A glutamate on one strand of the target, a DUF2914 domain-containing protein from Thermoanaerobaculum, sits against the CDR2 loop of a designed nanobody. The nanobody's CDR3 reaches across to nearby basic and hydrophobic residues. All structures and effects here come from computation, not experiment.

Target: MAKKGLLAVACGVLLATGLWAAEPQATAVVGTGVENRQPQGVGEEFPSQVGALFCFSEVKNYEGTLLHVWFHGEKEVARIELPVKGERFRTWSKKRIPASWTGPWRVEVQTADGKVLAEAKFTVKD

Starting nanobody: QVQLVESGGGLVQAGDSLTLSCAASGRTFSIYAMGWFRQHPGKEREFVASIGRSGRYTYYADSVKGRFTISRDDVKNMVYLQMNSLKPEDTAVYYCAADDEGAGGRYEDDYDYWGQGTQVTVSS

Co-folded model of the target and the binder:
């Protein structure tokens, strides 16, 4: 197995310029639950009485802290730090949804330094 | 699952500083986002400050921004609220709160676990 390391020279890892790191990638979906690390009840519209929602991400080529930043309209209302490791990692966050907070929502999936990798939009309706 | 005990309250003069402490016991402290709230006599509890799981992200109510600082020590399982330039209107019972979902929200309903509160009285 060749690690994505470098070995150069007379020594074979080299090299450096011929070896490129893959870019971080993520997905984002919102649903009503998570079971066995799988999102449940995925959708883009939810009733105001839903109580709580989950944002589920699969993340590739990124290690460290992933952020789920939840917005109601334009207002950031939660910023949840999620540790991720390895080449492919599944993770999620849960947000309680007050029934009066209807209208558009979104969750941005970001790296720790603020790069947005994915976004899930949804609406909470009466 | 987690117990929270505040300490450090008392009577101080306007302009003084005071540090509140919150000791956490029970489940692993590092999974919680933590917050401080306060309740003035006859009023609903209001948000003061919150800090995320890692300590990297903090939020403050406008009325305390620039004067109060929240911090955490995950080795000692402690959360602190450093209160500087205290005013009579800071007089309240201060509560420590914990959120095991890690949201670090600014609303009472985001927190599952609460301490008993500690009184801070600021005289003019």
């Amino acid at each position: 197995m060749a690690k994505k390391g470098l070995l150069a020279v007379a020594c074979g890892v080299l090299l450096a310029t011929g070896l490129w790191a893959a870019e971080p990638q993520a997905t984002a979906v919102v649903g009503t639950g998570v079971e066995n690390r799988q999102p449940q009840g995925v959708g883009e519209e939810f009733p105001s009485q839903v109580g709580a929602l989950f944002c589920f991400s699969e993340v590739k080529n990124y290690e460290g802290t992933l952020l789920h930043v939840w917005f109601h309209g334009e207002k950031e209302v939660a910023r949840i730090e999620l540790p991720v490791k390895g080449e492919r990692f599944r993770t999620w966050s849960k947000k309680r949804i007050p029934a009066s907070w209807t209208g558009p929502w979104r969750v941005e999936v970001q790296t720790a330094d603020g790069k947005v990798l994915a976004e899930a939009k949804f609406t909470v309706k009466d | 699952q987690v117990q929270l005990v505040e300490s450090g309250g008392g009577l101080v003069q306007a302009g003084d500083s005071l540090t509140l402490s919150c000791a956490a016991s029970g489940r692993t402290f590092s999974i919680y986002a933590m917050g401080w709230f306060r309740q003035h006599p006859g009023k609903e509890r209001e948000f003061v400050a919150s800090i995320g799981r890692s300590g990297r992200y903090t939020y403050y109510a406008d009325s305390v921004k620039g004067r109060f600082t929240i911090s955490r020590d995950d080795v000692k399982n402690m959360v602190y609220l450093q209160m500087n330039s205290l005013k009579p209107e800071d007089t309240a019972v201060y509560y420590c709160a914990a959120d095991d979902e890690g949201a670090g929200g600014r609303y009472e309903d985001d927190y599952d676990y609460w301490g008993q509160g500690t009184q801070v009285t600021v005289s003019s």

Numbering runs sequentially along each chain. Every step mutates the incumbent, the best nanobody so far.

## Step 1: Y59I/G102A/D109Y

Q: In CDR2, Tyr59 hydrogen-bonds to target Glu76 and Arg79. In CDR3, Gly102 grazes target Arg79 and Ile80, and Asp109 grazes target Arg96. What's the likely effect of Y59I/G102A/D109Y?

A: A predicted loss in binding, with no reliable pose. Isoleucine cannot make the tyrosine's hydrogen bonds, but any of these mutations could be responsible.

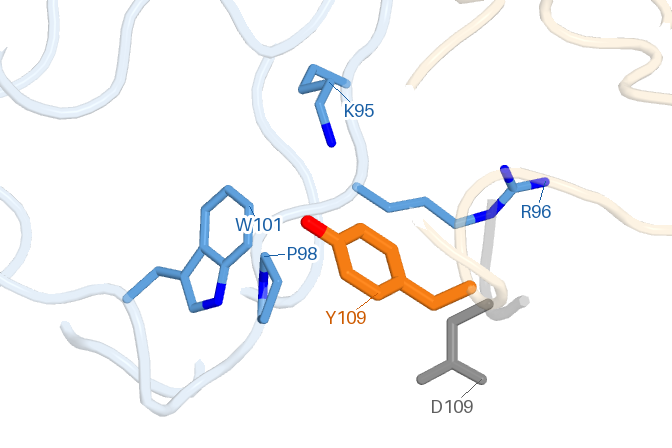
D109Y near target Lys95, Arg96, Pro98 and Trp101, with the old side chain gray, the new one orange and target residues blue. These views use one predicted model apiece and draw its polar contacts as dashes; the description keeps to bonds found in a majority of the models.

## Step 2: G102V

Q: Gly102 lies lightly against target Arg79 and Ile80. Is G102V expected to increase affinity?

A: No; a large decrease is expected, and the pose becomes uncertain. Branched valine may crowd the interface or restrict the loop.

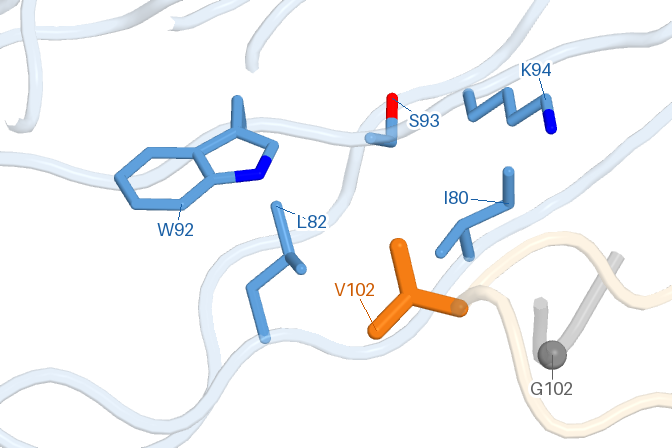
G102V with target Ile80, Leu82, Trp92, Ser93 and Lys94.

## Step 3: G102S

Q: Serine puts a small polar group at the same spot. True or false: the G102S variant is predicted to bind less tightly than the incumbent.

A: True; it is predicted to bind much less tightly, and the model cannot place it reliably. Valine's size and greasiness are therefore unlikely to be the whole story.

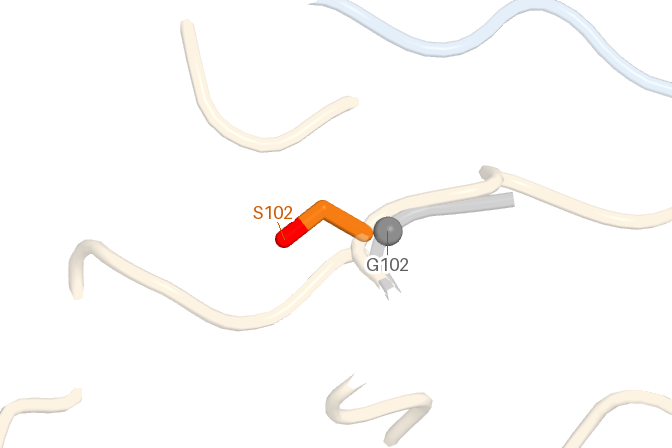
G102S, with no target residue close enough to draw.

## Step 4: G102D

Q: Aspartate brings a negative charge to this position near target Arg79. Would the G102D variant be expected to bind better or worse than the incumbent?

A: Far worse, by prediction, again without a dependable pose. With hydrophobic, polar and acidic replacements all losing, this loop probably needs glycine's compactness or backbone freedom.

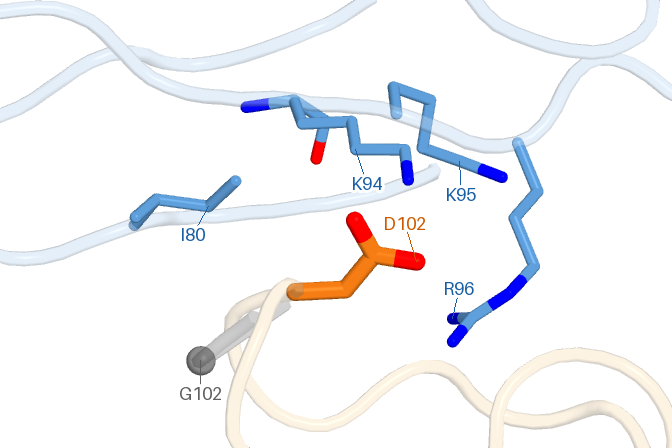
G102D laid onto the earlier pose, with target Ile80, Lys94, Lys95 and Arg96.

## Step 5: G52S/R53D/Y59R

Q: In CDR2, Gly52 brushes target Glu81, Arg53 hydrogen-bonds to it, and Tyr59 bonds to target Glu76 and Arg79. Would G52S/R53D/Y59R tighten or loosen the modelled grip?

A: Loosen it greatly, the model predicts, leaving the placement unclear. Asp53 may repel target Glu81, and Arg59 may repel target Arg79, though neither is tested alone.

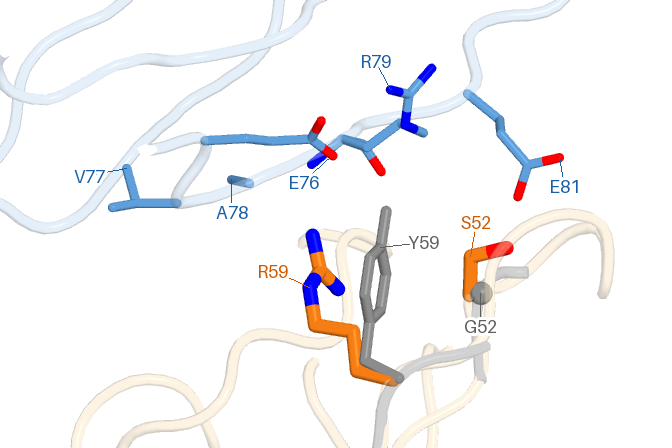
Y59R and G52S laid onto the earlier pose, with target Glu76, Arg79 and Glu81.

## Step 6: G52N/Y59R/Y107D

Q: Gly52 skims target Glu81, Tyr59 bonds to target Glu76 and Arg79, and CDR3's Tyr107 rests on target Trp101. Quick sanity check on G52N/Y59R/Y107D: gain, loss, or wash?

A: A large predicted loss, with no trustworthy pose. Like step 5, this fills in Gly52 and installs Arg59, so both are suspects, as is Asp107.

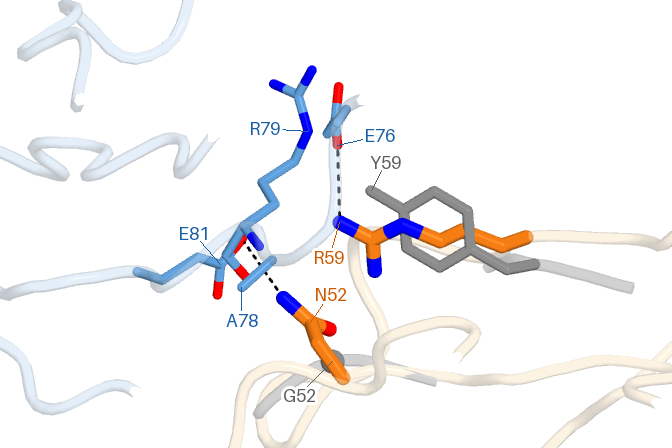
Y59R and G52N with target Glu76, Ala78, Arg79 and Glu81.

## Step 7: R56Y/Y57L/D99S

Q: In CDR2, Arg56 grazes target Glu81 and Ala112, while Tyr57 lies against target Leu67, Arg79 and Glu81. CDR3's Asp99 forms a salt bridge with target Arg96. What's the likely effect of R56Y/Y57L/D99S?

A: Binding is predicted to weaken, and the pose is in doubt. Losing either the ring at 57 or the salt bridge could matter.

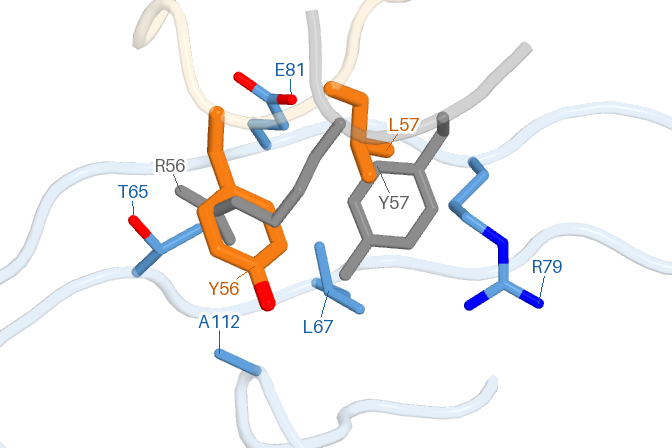
Y57L and R56Y with target Leu67, Arg79, Glu81 and Ala112.

## Step 8: Y57D

Q: Tyr57 covers target Leu67, Arg79 and Glu81. Is Y57D expected to increase affinity?

A: No; a steep drop is expected, with no settled pose. A broad ring can lie across a leucine and the carbon stems of charged residues. Shorter side chains probably cannot, and aspartate may also repel target Glu81.

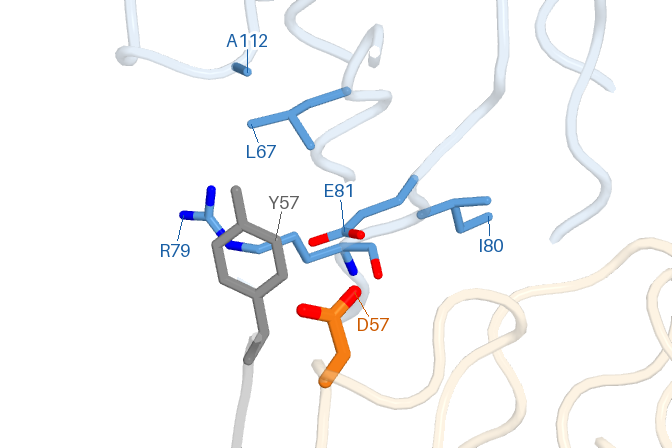
Y57D with target Leu67, Arg79, Ile80, Glu81 and Ala112.

## Step 9: R53M

Q: Arg53 hydrogen-bonds to target Glu81, including its backbone. True or false: the R53M variant is predicted to bind less tightly than the incumbent.

A: True, by a wide margin, and its placement is unreliable. Methionine keeps much of the length but lacks arginine's charged, hydrogen-donating tip, which this site appears to need.

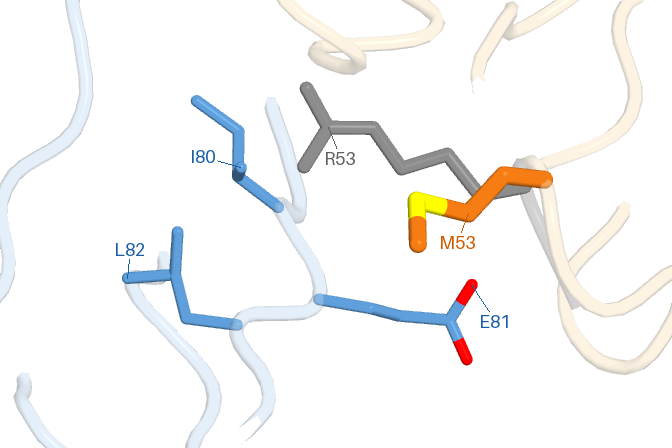
R53M with target Ile80, Glu81 and Leu82.

## Step 10: E108R

Q: Glu108, in CDR3, makes no lasting contact with the target. Would the E108R variant be expected to bind better or worse than the incumbent?

A: Far better, by prediction, and it becomes the incumbent. Arg108 makes no lasting contact either. Binder Tyr107 moves from target Trp101 to Pro98, and binder Arg106 approaches the like-charged target Lys75. These contacts don't explain the gain; reversing a charge in an acidic loop may alter its preferred shape.

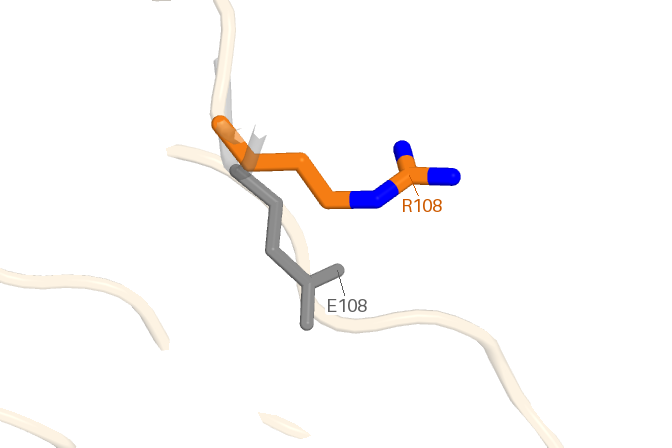
E108R, with no target residue near enough to draw.

## Step 11: R56L/Y59W/A103I

Q: Arg56 now brushes target Ala112, and Tyr59 bonds to target Glu76. CDR3's Ala103 touches target Ile80 and makes a backbone-to-backbone hydrogen bond with target Arg79. Would R56L/Y59W/A103I tighten or loosen the modelled grip?

A: Loosen it sharply, in the model. Leu56 loses touch, Trp59 leans on target Arg79, and Ile103 meets target Ala78, Ile80 and Lys95. The hydrogen bonds from 59 and 103 are gone, and the added packing apparently fails to compensate.

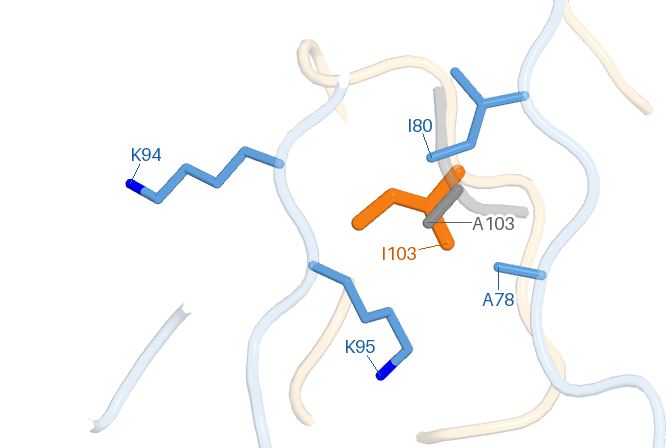
A103I with target Ala78, Ile80, Lys94 and Lys95.

## Step 12: R53N/A103F/D110N

Q: Arg53 bonds to target Glu81, and Ala103 meets target Arg79 and Ile80. CDR3's Asp110 has a salt bridge to target Lys95 and a backbone bond to target Arg96. Quick sanity check on R53N/A103F/D110N: gain, loss, or wash?

A: A heavy predicted loss. The pose shifts, Asn53 loses contact, and Phe103 lies along target Val77, Ala78 and Arg79. Asn110 still hydrogen-bonds to target Lys95 but cannot pair charges. New salt bridges elsewhere don't rescue the design. Losing Arg53 is a plausible cause, given step 9.

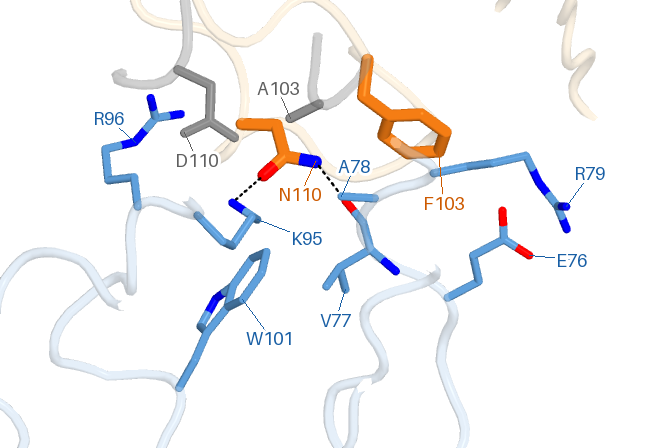
A103F and D110N with target Val77, Ala78, Arg79, Lys95 and Arg96.

## Step 13: Y107E

Q: Tyr107 now rests against target Arg96 and Pro98. What's the likely effect of Y107E?

A: A loss in binding is expected. Glu107 lies against target Trp101, while binder Arg106 leaves target Lys75 and gains a salt bridge with target Glu76. That looks helpful, so the contacts don't readily explain the result.

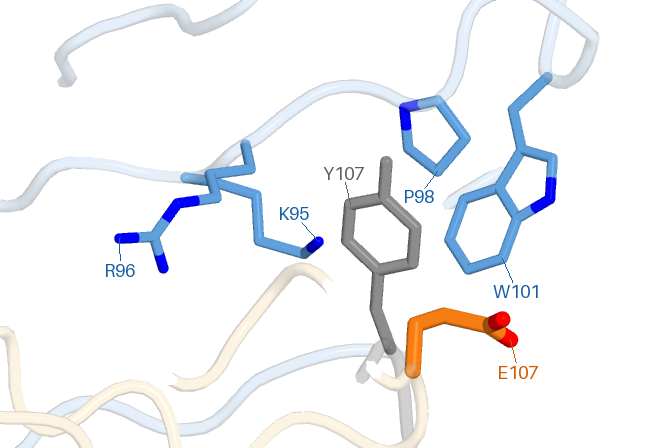
Y107E with target Lys95, Arg96, Pro98 and Trp101.

## Step 14: I31L/S54G/E101W

Q: Ile31, in CDR1, has no stable target contact. CDR2's Ser54 bonds to target Glu81 through both backbone and side chain, and CDR3's Glu101 leans on target Lys94. Is I31L/S54G/E101W expected to increase affinity?

A: No; a large decrease is expected. Leu31 stays clear and Trp101 of the binder still meets target Lys94. Gly54 only skims target Glu81, and binder Arg53 loses its backbone bond there too. That unravelling is the likeliest cause, though it isn't isolated.

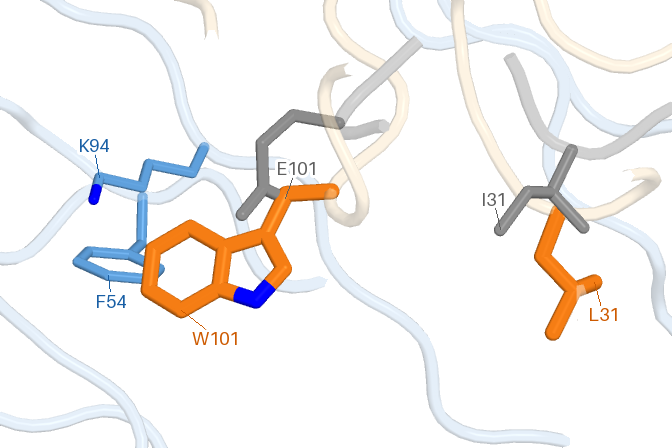
E101W and I31L with target Phe54 and Lys94.

## Step 15: D99A/A103S/Y107E

Q: Asp99 has no lasting contact in this incumbent. Ala103 meets target Arg79 and Ile80, and Tyr107 meets target Arg96 and Pro98. True or false: the D99A/A103S/Y107E variant is predicted to bind less tightly than the incumbent.

A: False; it is predicted to bind far more tightly and becomes the incumbent. Ala99 stays clear, Ser103 grazes target Ile80 and Lys94, and Glu107 lies against target Trp101.

The pose shifts: binder Gly102 gains a backbone-to-backbone bond with target Lys94, binder Arg53 settles against target Glu81 and Pro83, and binder Tyr59 releases target Glu76. Y107E lost on its own, so the gain seems to need one or both companions, perhaps to reseat CDR3.

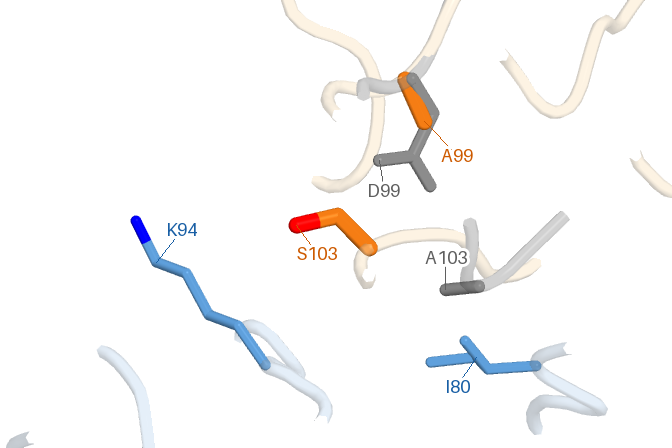
A103S and D99A with target Ile80 and Lys94, the old binder laid onto the new pose.

## Step 16: S54T/G102P/S103T

Q: Ser54 bonds to target Glu81, Gly102 bonds to the backbone of target Lys94, and Ser103 brushes target Ile80 and Lys94. Would the S54T/G102P/S103T variant be expected to bind better or worse than the incumbent?

A: Worse, by prediction. The hydrogen bonds from 54 and 102 survive, Pro102 adds contact with target Trp92 and Ser93, and Thr103 touches only lightly. The contacts don't account for the loss, though rigid proline could strain a loop that favors glycine.

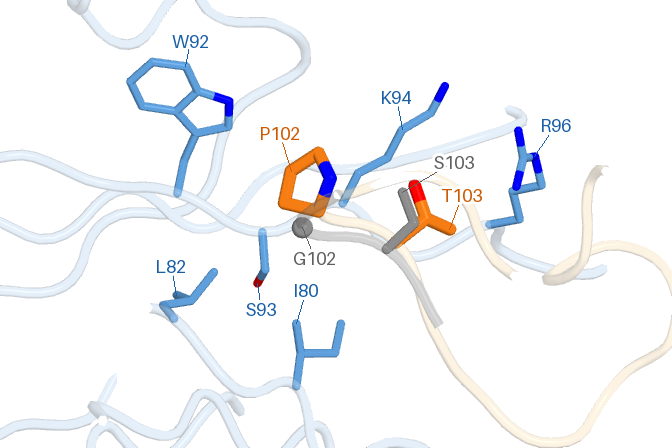
G102P and S103T with target Ile80, Trp92, Ser93, Lys94 and Arg96.

## What the target wants

The best design carries D99A/A103S/Y107E/E108R. It is predicted to bind far better than the start, with a confidently modelled interface.

Final nanobody: QVQLVESGGGLVQAGDSLTLSCAASGRTFSIYAMGWFRQHPGKEREFVASIGRSGRYTYYADSVKGRFTISRDDVKNMVYLQMNSLKPEDTAVYYCAAADEGSGGRERDDYDYWGQGTQVTVSS

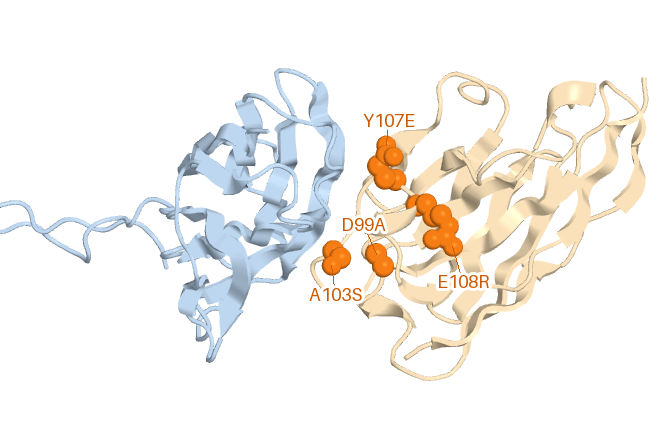
The final complex, with the target pale blue, the binder pale orange and side chains that differ from the start as orange spheres.

In CDR2, the predictions favor arginine at 53 and serine at 54 to hold target Glu81, with tyrosine at 57 across target Leu67, Arg79 and Glu81.

In CDR3, they favor glycine at 102, bonded to the backbone of target Lys94, and a small residue at 103. Binder Arg106 pairs with target Glu76, binder Asp110 pairs with target Lys95, and binder Asp109 rests against target Arg96. Arginine at 108 helps without a steady contact, while glutamate at 107, against target Trp101, is favored only alongside D99A/A103S.

The predictions argue against replacing Gly102, removing Arg53's charged tip or shrinking Tyr57. Bulk at 103 and changes to Gly52 or Tyr59 also look risky, though these appear only in combinations.